# A nanobody at the N-terminus of a Cyanophyceae histidine kinase

The target's N-terminal methionine was the most distinctive residue of this site, surrounded in the starting model by nanobody side chains from the framework, CDR2 and CDR3. The target was a histidine kinase from Cyanophyceae, possibly a single domain of it.

Target: MLRILTIEDEENIRDTIVETLSMEGFEVIQAENGKVGLKLAQKHLPDLILCDVLMPELDGYDVLRQLNQNRQTQGIPFIFLTAKDTSDDFRYGMNLGANDYLMKPFTTQELVMAVKSRLQRYRME

Starting nanobody: QVQLVESGGGLVQAGGSLRLSCAASGITFSGSIVAWYRQDPGKQRALVARINLNGGTYYDDSVKGRFTISRDNAKNTVHLQMNSLKPEDTAVYYCNAYDYPKFENYWGQGTQVTVSS

Structure prediction before any mutation:
Amino acid sequence: MLRILTIEDEENIRDTIVETLSMEGFEVIQAENGKVGLKLAQKHLPDLILCDVLMPELDGYDVLRQLNQNRQTQGIPFIFLTAKDTSDDFRYGMNLGANDYLMKPFTTQELVMAVKSRLQRYRME
Amino acid sequence: QVQLVESGGGLVQAGGSLRLSCAASGITFSGSIVAWYRQDPGKQRALVARINLNGGTYYDDSVKGRFTISRDNAKNTVHLQMNSLKPEDTAVYYCNAYDYPKFENYWGQGTQVTVSS
């Protein structure tokens, strides 16, 4: 099965992601913070990572940087989960052109489309 | 039209070895995520081993160092080499493939592995 790691500190959002993606036939691995997320990414080698941008201690950018330092985890498709508070800073989007965003709050359709669109782009690389 | 067929299961004594095979028709394993799952009666299937699109392998902690997943693209087959078998490894083993072009999971019908003490 296709396996997705979600790194999200908010339990309700994490539960919504798990339910939605499991109904689409994906397996979901959960991490509640960046440190756990990195450990699980290295252990499981998931096919895609959803990671919250703003987290205490180890944020989503720190997670992506560390994944890129490991040959086994570099290049895993990576989507940032972001809040509305960064809507005016398009620099994040331009600097992250190789990775996708998903803005919170999101619908089930937006989540599924973001995941499938990123996977399709990776397939073509 | 996609079909996965497992073979190589059976009865073996503890400490023995088995080699499971999975042959596919209607898909090509070279472009697929491939895995082996196992299931005890009345329980959910559990991931045993997998190969991702990049050739990276995952093993469950209970089988790491004893089991090896491999893919033979020329024969369009996937294998699970199971060494140092334990009674706890007794289960029905299922071949799984994720067809990336179609975003679809395919399952075999399973093969029984029984490890006697």

All structures and binding outcomes here came from computation, and none was measured. Numbering is sequential along each chain and follows no antibody scheme.

At the start, binder Y37, N96, Y98, N105 and W107 gathered around target M1, while binder R50 formed a salt bridge with target D47. Binder Y100 and F103 rested on the target's C-terminal helix, around L119, and binder Y58 and D61 met another helix at target K43. Each mutant was built on, and compared with, the best design so far, called the incumbent.

## CDR3 and the target's two termini

In silico, the affinity of the G56A+N96L+Y100N mutant declined steeply relative to the starting design. No reliable pose emerged, so only the old contacts could be read. Binder N96 had hydrogen-bonded to the backbone of target M1, which a leucine side chain cannot do. Binder Y100 had covered target L2, L119 and R123, a broad surface for a small, polar asparagine. Either loss could have mattered, whereas binder G56 had only grazed target L45.

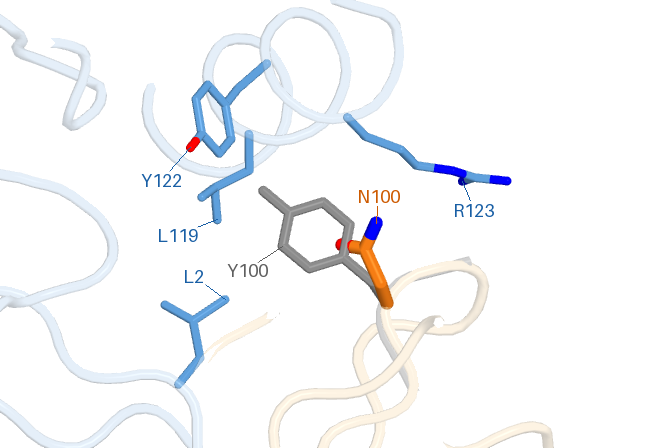
Y100N laid onto the earlier pose, with the old side chain gray, the new one orange and target L2, L119, Y122 and R123 blue. In every panel, a dashed line is a polar contact in that particular model; only those that persist from model to model count as bonds in the text.

For Y98F+P101V, the computed call was weaker binding than the incumbent. Binder F98 kept target L2 but lost M1, and V101 scarcely reached target R123, where proline had packed. The neighbouring binder Y100 also lost its hydrogen bond to the target L119 backbone. Proline may have held the loop in shape, although the two substitutions were not separated.

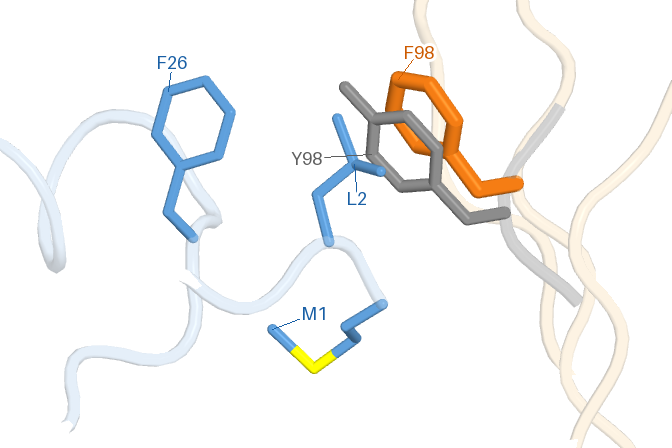
Y98F beside target M1, L2 and F26.

For binding to the target, L53Y+F103S+N105S was predicted to be strongly detrimental, and the mutant could not be placed with confidence. Binder F103 had lain against target L119 and Q120, and binder N105 had touched target M1 while hydrogen-bonding to the G25 backbone. Serines probably left both spots underfilled. Tyrosine also added bulk at binder position 53, close to target D47.

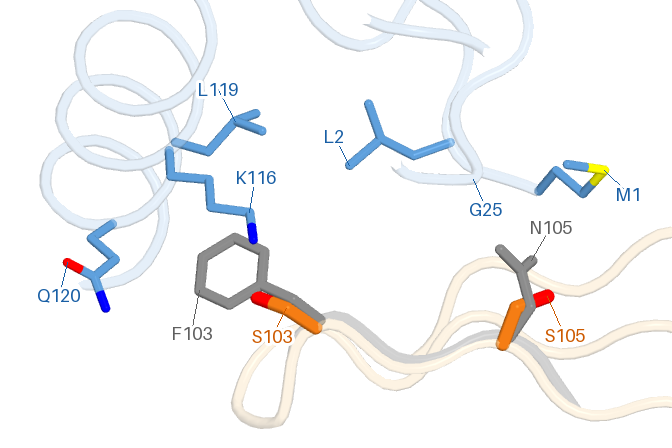
F103S+N105S laid onto the earlier pose, with target M1, G25, L119 and Q120.

Under R50L+Y98F+Y100I, modelled affinity went down sharply, leaving no trustworthy pose. Besides pairing with target D47, binder R50 in CDR2 had hydrogen-bonded to the target M1 backbone and packed against R3. Leucine offers neither the charge nor the hydrogen bond. That made it a plausible cause, but the two CDR3 substitutions near target L2 could have contributed.

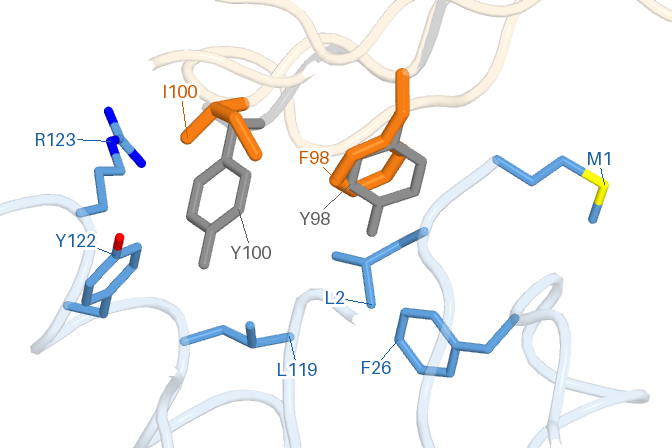
Y98F+Y100I laid onto the earlier pose, with target M1, L2, L119 and R123.

## CDR2 beside target L45

Going by the prediction, the N52T+T57I mutant may well have bound more tightly than the incumbent. The contacts did not explain why: before and after, binder position 52 only brushed target L45 and D47, and position 57 only L45. Both new residues are β-branched and suit extended backbone, so an effect on CDR2 shape was conceivable. Both substitutions were carried forward.

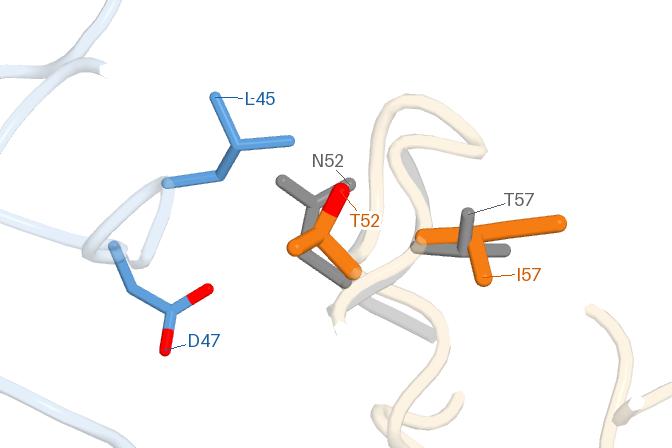
N52T+T57I near target L45 and D47.

## Around target L2 and L119

What Y98F+N105Q produced in the model was essentially unaltered binding, and the incumbent stayed. Binder F98 again held target L2 and released M1. The longer amide of binder Q105 kept its packing against target M1 and added a hydrogen bond to that backbone. This gain may have offset packing lost elsewhere, against target L2, K116 and L119.

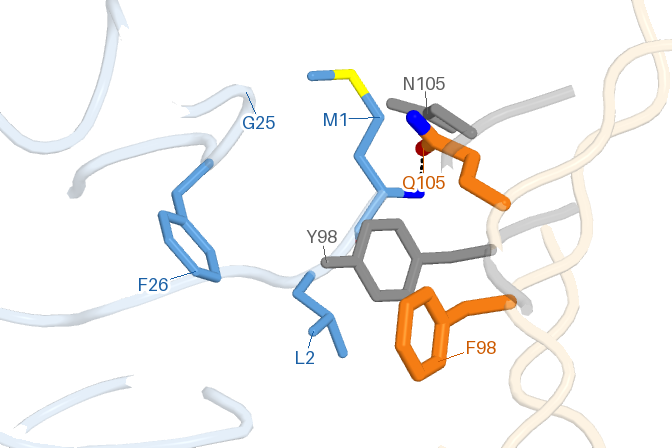
Y98F+N105Q beside target M1, L2, G25 and F26.

The computed affinity of the T52H+F103H mutant fell far below the incumbent's. Binder H52 gained packing against target L45, but H103 held only target Q120, where phenylalanine had spanned K116, L119 and Q120. Binder N54 also switched its hydrogen bond from target Y122 to the Q72 backbone. A polar ring may have suited the helix surface poorly, or the larger residue at 52 may have displaced CDR2.

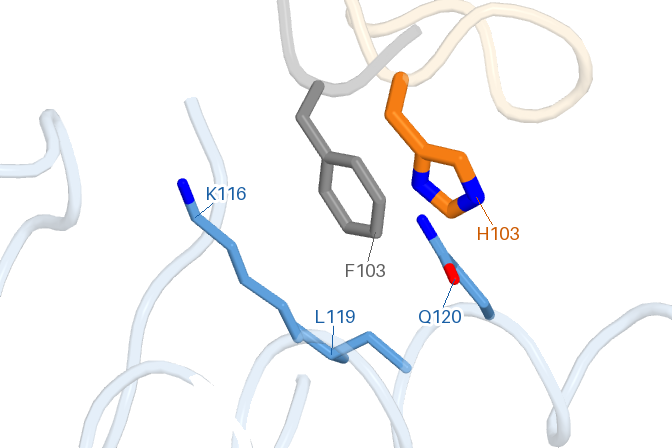
F103H against target K116, L119 and Q120.

For Y98L+Y100A, the predicted call was greatly weakened binding. Binder L98 retained target M1 and L2, much as tyrosine had. Binder A100, however, kept only target R123, giving up L2, L119 and the hydrogen bond to the L119 backbone. New packing by binder L53 and F103 evidently did not compensate. The contacts pointed to the loss of bulk at 100, without isolating it.

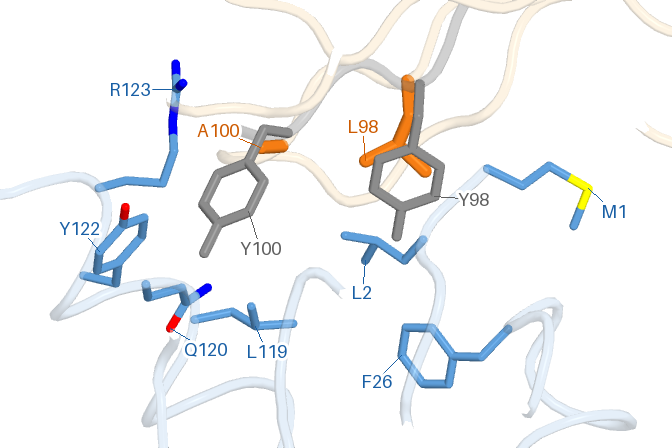
Y98L+Y100A with target M1, L2, L119 and R123.

I33A+Y100W was roughly neutral for modelled binding and was not kept. In CDR1, binder A33 was too short to pack against target L2, and W100, despite its size, engaged only target R123. Meanwhile binder Y37 gained a hydrogen bond to the target M1 backbone, and binder L53 reached target L2 and bonded through its own backbone to D47. Gains and losses apparently cancelled.

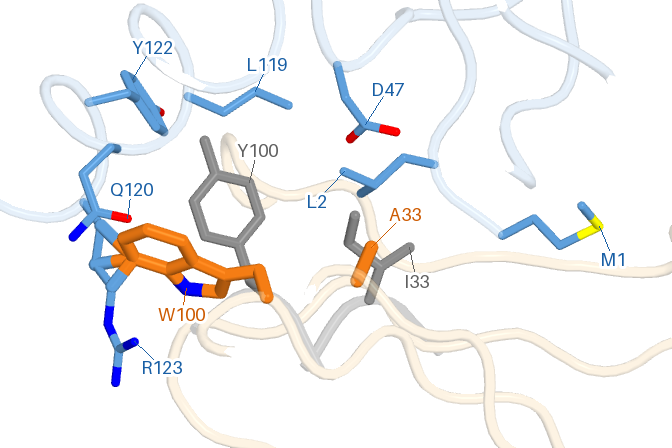
I33A+Y100W with target L2, D47, L119 and R123.

Under I33V+Y100I, predicted affinity went up. Binder V33 kept target L2 and added D47, while I100 held target L119 and R123 without tyrosine's L2 contact or hydrogen bond. As with alanine at 33, binder Y37 bonded to the target M1 backbone and the binder L53 backbone to target D47, although the salt bridge to target K43 disappeared. A slightly smaller residue at 33 may have let D47 approach while preserving L2 packing. The pair was carried forward, and it suggested that Y100I alone had not caused the earlier collapse alongside R50L.

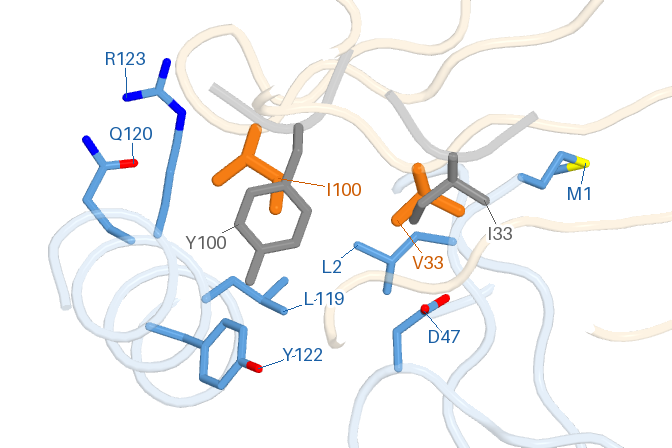
I33V+Y100I with target L2, D47, L119 and R123.

## CDR1 and CDR2 near target D47 and Y122

In silico, the L53P+Y58F+Y98S mutant lost affinity relative to the incumbent. Binder L53 had packed against target D47 and Y122 and offered D47 a backbone hydrogen bond. Proline, which lacks a backbone NH, made no lasting contact. Binder F58 kept target K43 and H44, and S98 kept target L2 while trading F26 for packing and a hydrogen bond with M1. The clearest loss was therefore at 53.

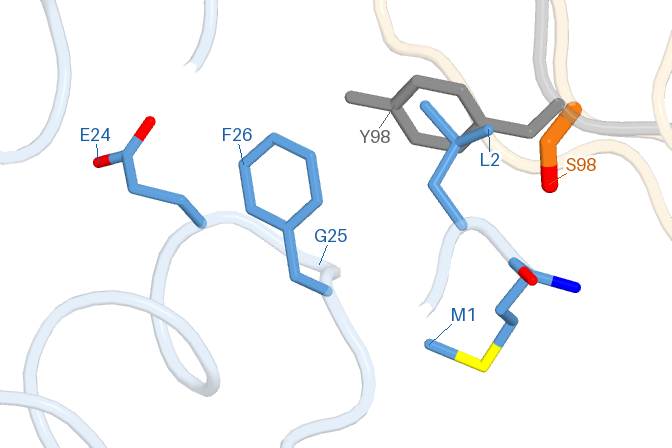
Y98S beside target M1, L2 and F26.

As modelled, the L53R+Y98F mutant may well have bound less tightly than the incumbent. Binder R53 stayed against target Y122 but lost both the packing and the backbone hydrogen bond with D47, and no salt bridge replaced them despite the opposite charges. Binder V33 also left target D47, and F98 left target F26. Looser packing around D47 was one possible explanation.

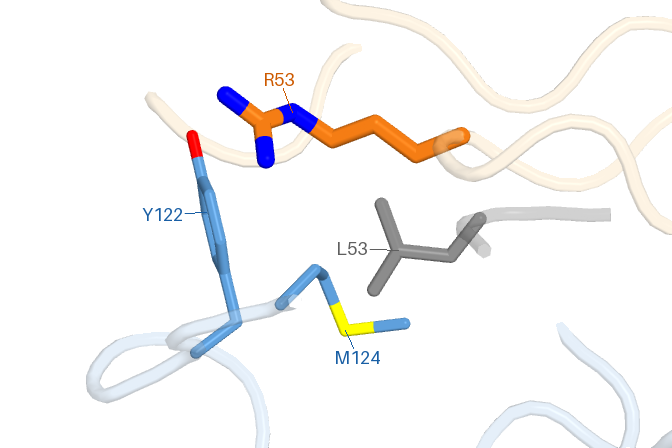
L53R near target Y122 and M124, with the old binder laid onto the new pose.

What A35K+L53Q produced was much weaker predicted binding, with no dependable pose. Binder A35 had sat just within reach of target M1, so a long, charged lysine may have crowded the methionine's pocket. Glutamine at binder position 53 also replaced a leucine that had packed against target D47 and Y122. Their shares of the loss could not be told apart.

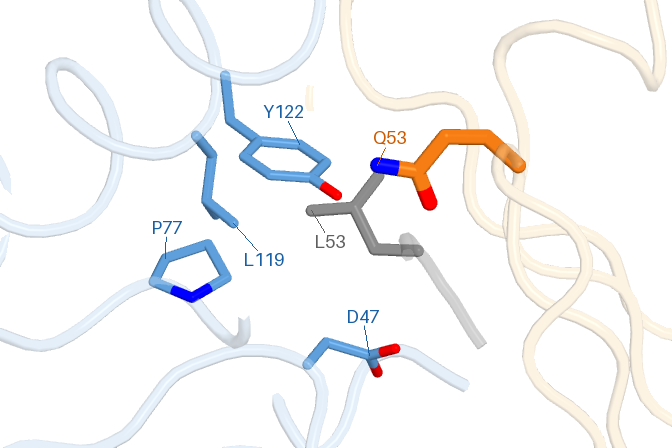
L53Q laid onto the earlier pose, with target D47, P77, L119 and Y122.

For G31R+V33P+N105Q, the computed call was weakened binding. Binder R31 gained packing and hydrogen bonds with target R123, but brought two positive charges close together. Binder P33 kept target L2 and lost D47, while Q105 hydrogen-bonded to the backbone of target M1 instead of G25. Binder Y37 and R50 lost their bonds to the target M1 and L45 backbones, respectively. New contacts at the rim seemed not to repay disruption at the centre.

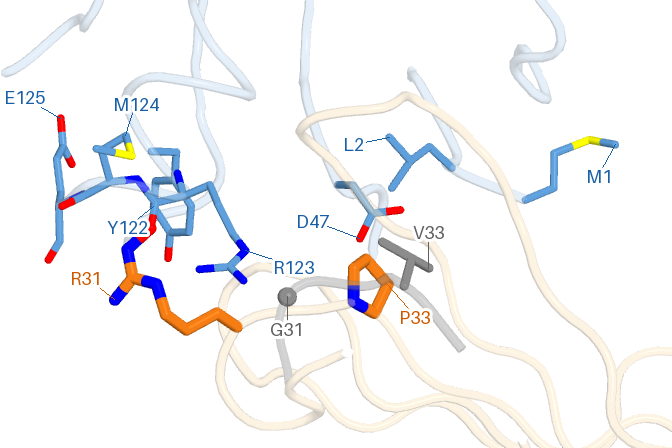
G31R+V33P with target L2, D47 and R123.

V33L+Y98F was predicted to be detrimental, although both positions kept their partners: target L2 and D47 for binder L33, and target L2 and F26 for binder F98. The changes lay farther off, where binder I100 exchanged target L119 for Q120, N54 left target Y122, and N105 lost its bond to target G25. The larger leucine may have shifted how the nanobody sat.

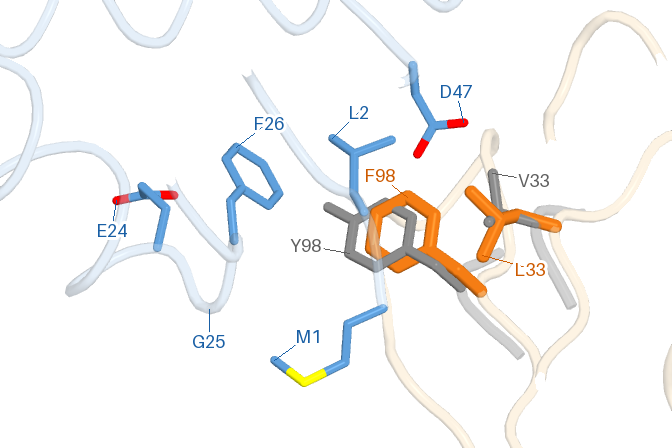
V33L+Y98F with target M1, L2, F26 and D47.

## Along the target's C-terminal helix

Under N54R+Y98F+I100Y, computed affinity rose. Binder R54 kept asparagine's packing against target Y122 and added a hydrogen bond to its backbone, plausibly helped by arginine's reach. The restored binder Y100 spread over target L2, L119, Y122 and R123, while F98 held only L2. Binder D61 regained its salt bridge with target K43. Better coverage of Y122 was a reasonable explanation, though no substitution was tested singly. All three were carried forward.

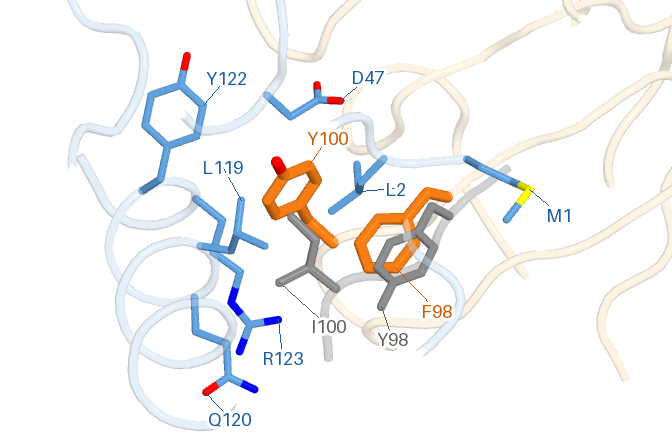
Y98F+I100Y with target L2, L119, Y122 and R123.

In silico, the affinity of the Y58A+Y100W mutant may well have been lower than the incumbent's. In CDR2, binder A58 retained target H44 but lost K43, whose long side chain had rested against the tyrosine. Binder W100 kept target L2, L119 and R123 but lost Y122, and F103 slipped off target L119. Tryptophan had been tolerated alongside I33A, which cast some suspicion on Y58A, although the backgrounds differed.

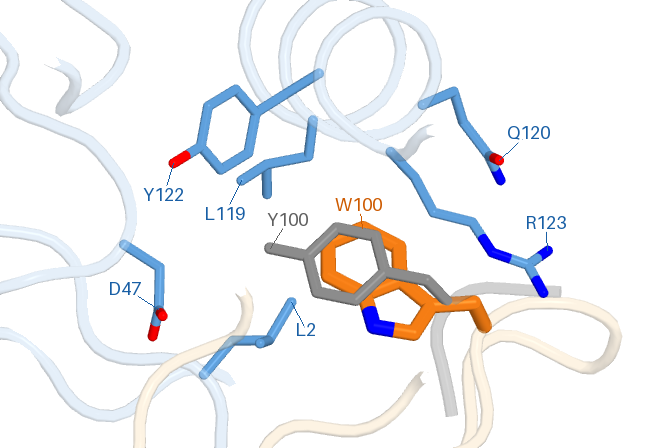
Y100W with target L2, L119, Y122 and R123.

What T52R+F103W produced in the prediction was far weaker binding. Binder R52 packed against target L45 and hydrogen-bonded to the L45 and Q72 backbones. Binder W103 kept target K116 and L119 and swapped Q120 for F26, while binder Y100 lost target L119. These contacts did not account for so large a drop, though two enlarged side chains may have strained the fit.

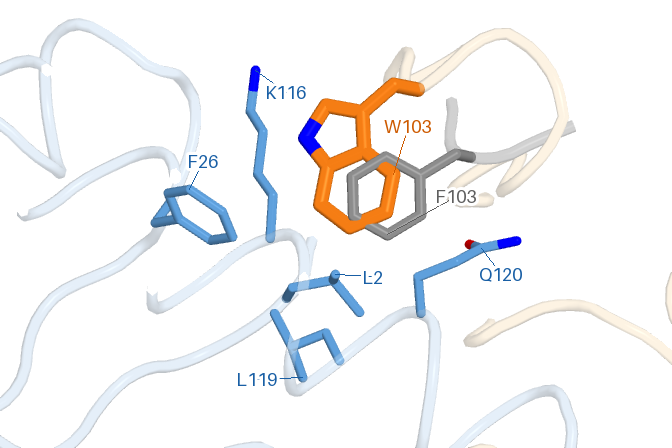
F103W with target F26, K116, L119 and Q120.

## The whole interface

The best design was the incumbent established by N54R+Y98F+I100Y. It differed from the start by I33V+N52T+N54R+T57I+Y98F, with position 100 back at tyrosine. Its predicted binding was far better than the starting design's, and its interface was modelled with confidence.

Final nanobody: QVQLVESGGGLVQAGGSLRLSCAASGITFSGSVVAWYRQDPGKQRALVARITLRGGIYYDDSVKGRFTISRDNAKNTVHLQMNSLKPEDTAVYYCNAFDYPKFENYWGQGTQVTVSS

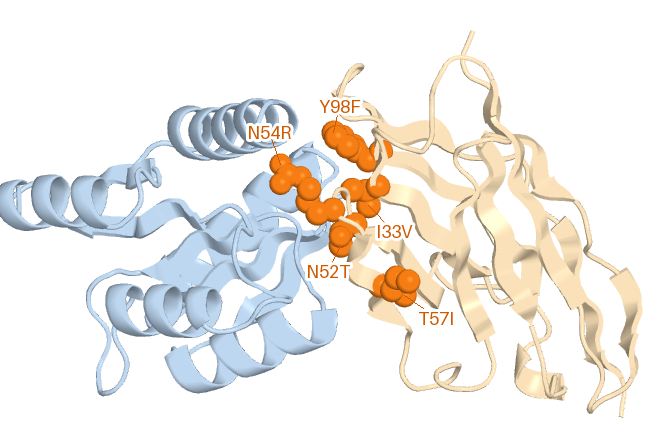
The final complex, with the target pale blue, the binder pale orange and side chains that differ from the start as orange spheres.

The predictions favoured a binder that enclosed target M1, with Y37, R50 and N96 bonding to its backbone and N105 and W107 packing against it. They favoured complementary charges nearby, binder R50 for target D47 and binder D61 for target K43, with an aromatic ring at binder position 58 over target K43 and H44. Along the C-terminal helix, the preferred binder residues were a large, mostly hydrophobic side chain at 100 (tyrosine or isoleucine), proline at 101 and phenylalanine at 103, with L53 and R54 against target Y122. Target L2 was served by valine at binder position 33 and either tyrosine or phenylalanine at 98. Binder T52 and I57 were favoured as a pair despite little direct contact.

The predictions disfavoured mutants with small residues at binder position 100, bulky ones at 52, lysine at 35, alanine at 58, or replacements for R50, L53, N96, P101 or F103. Each of these came with other substitutions, so the individual warnings remained inferences. Added contacts were an unreliable guide: several mutants gained hydrogen bonds and were still predicted to bind more weakly.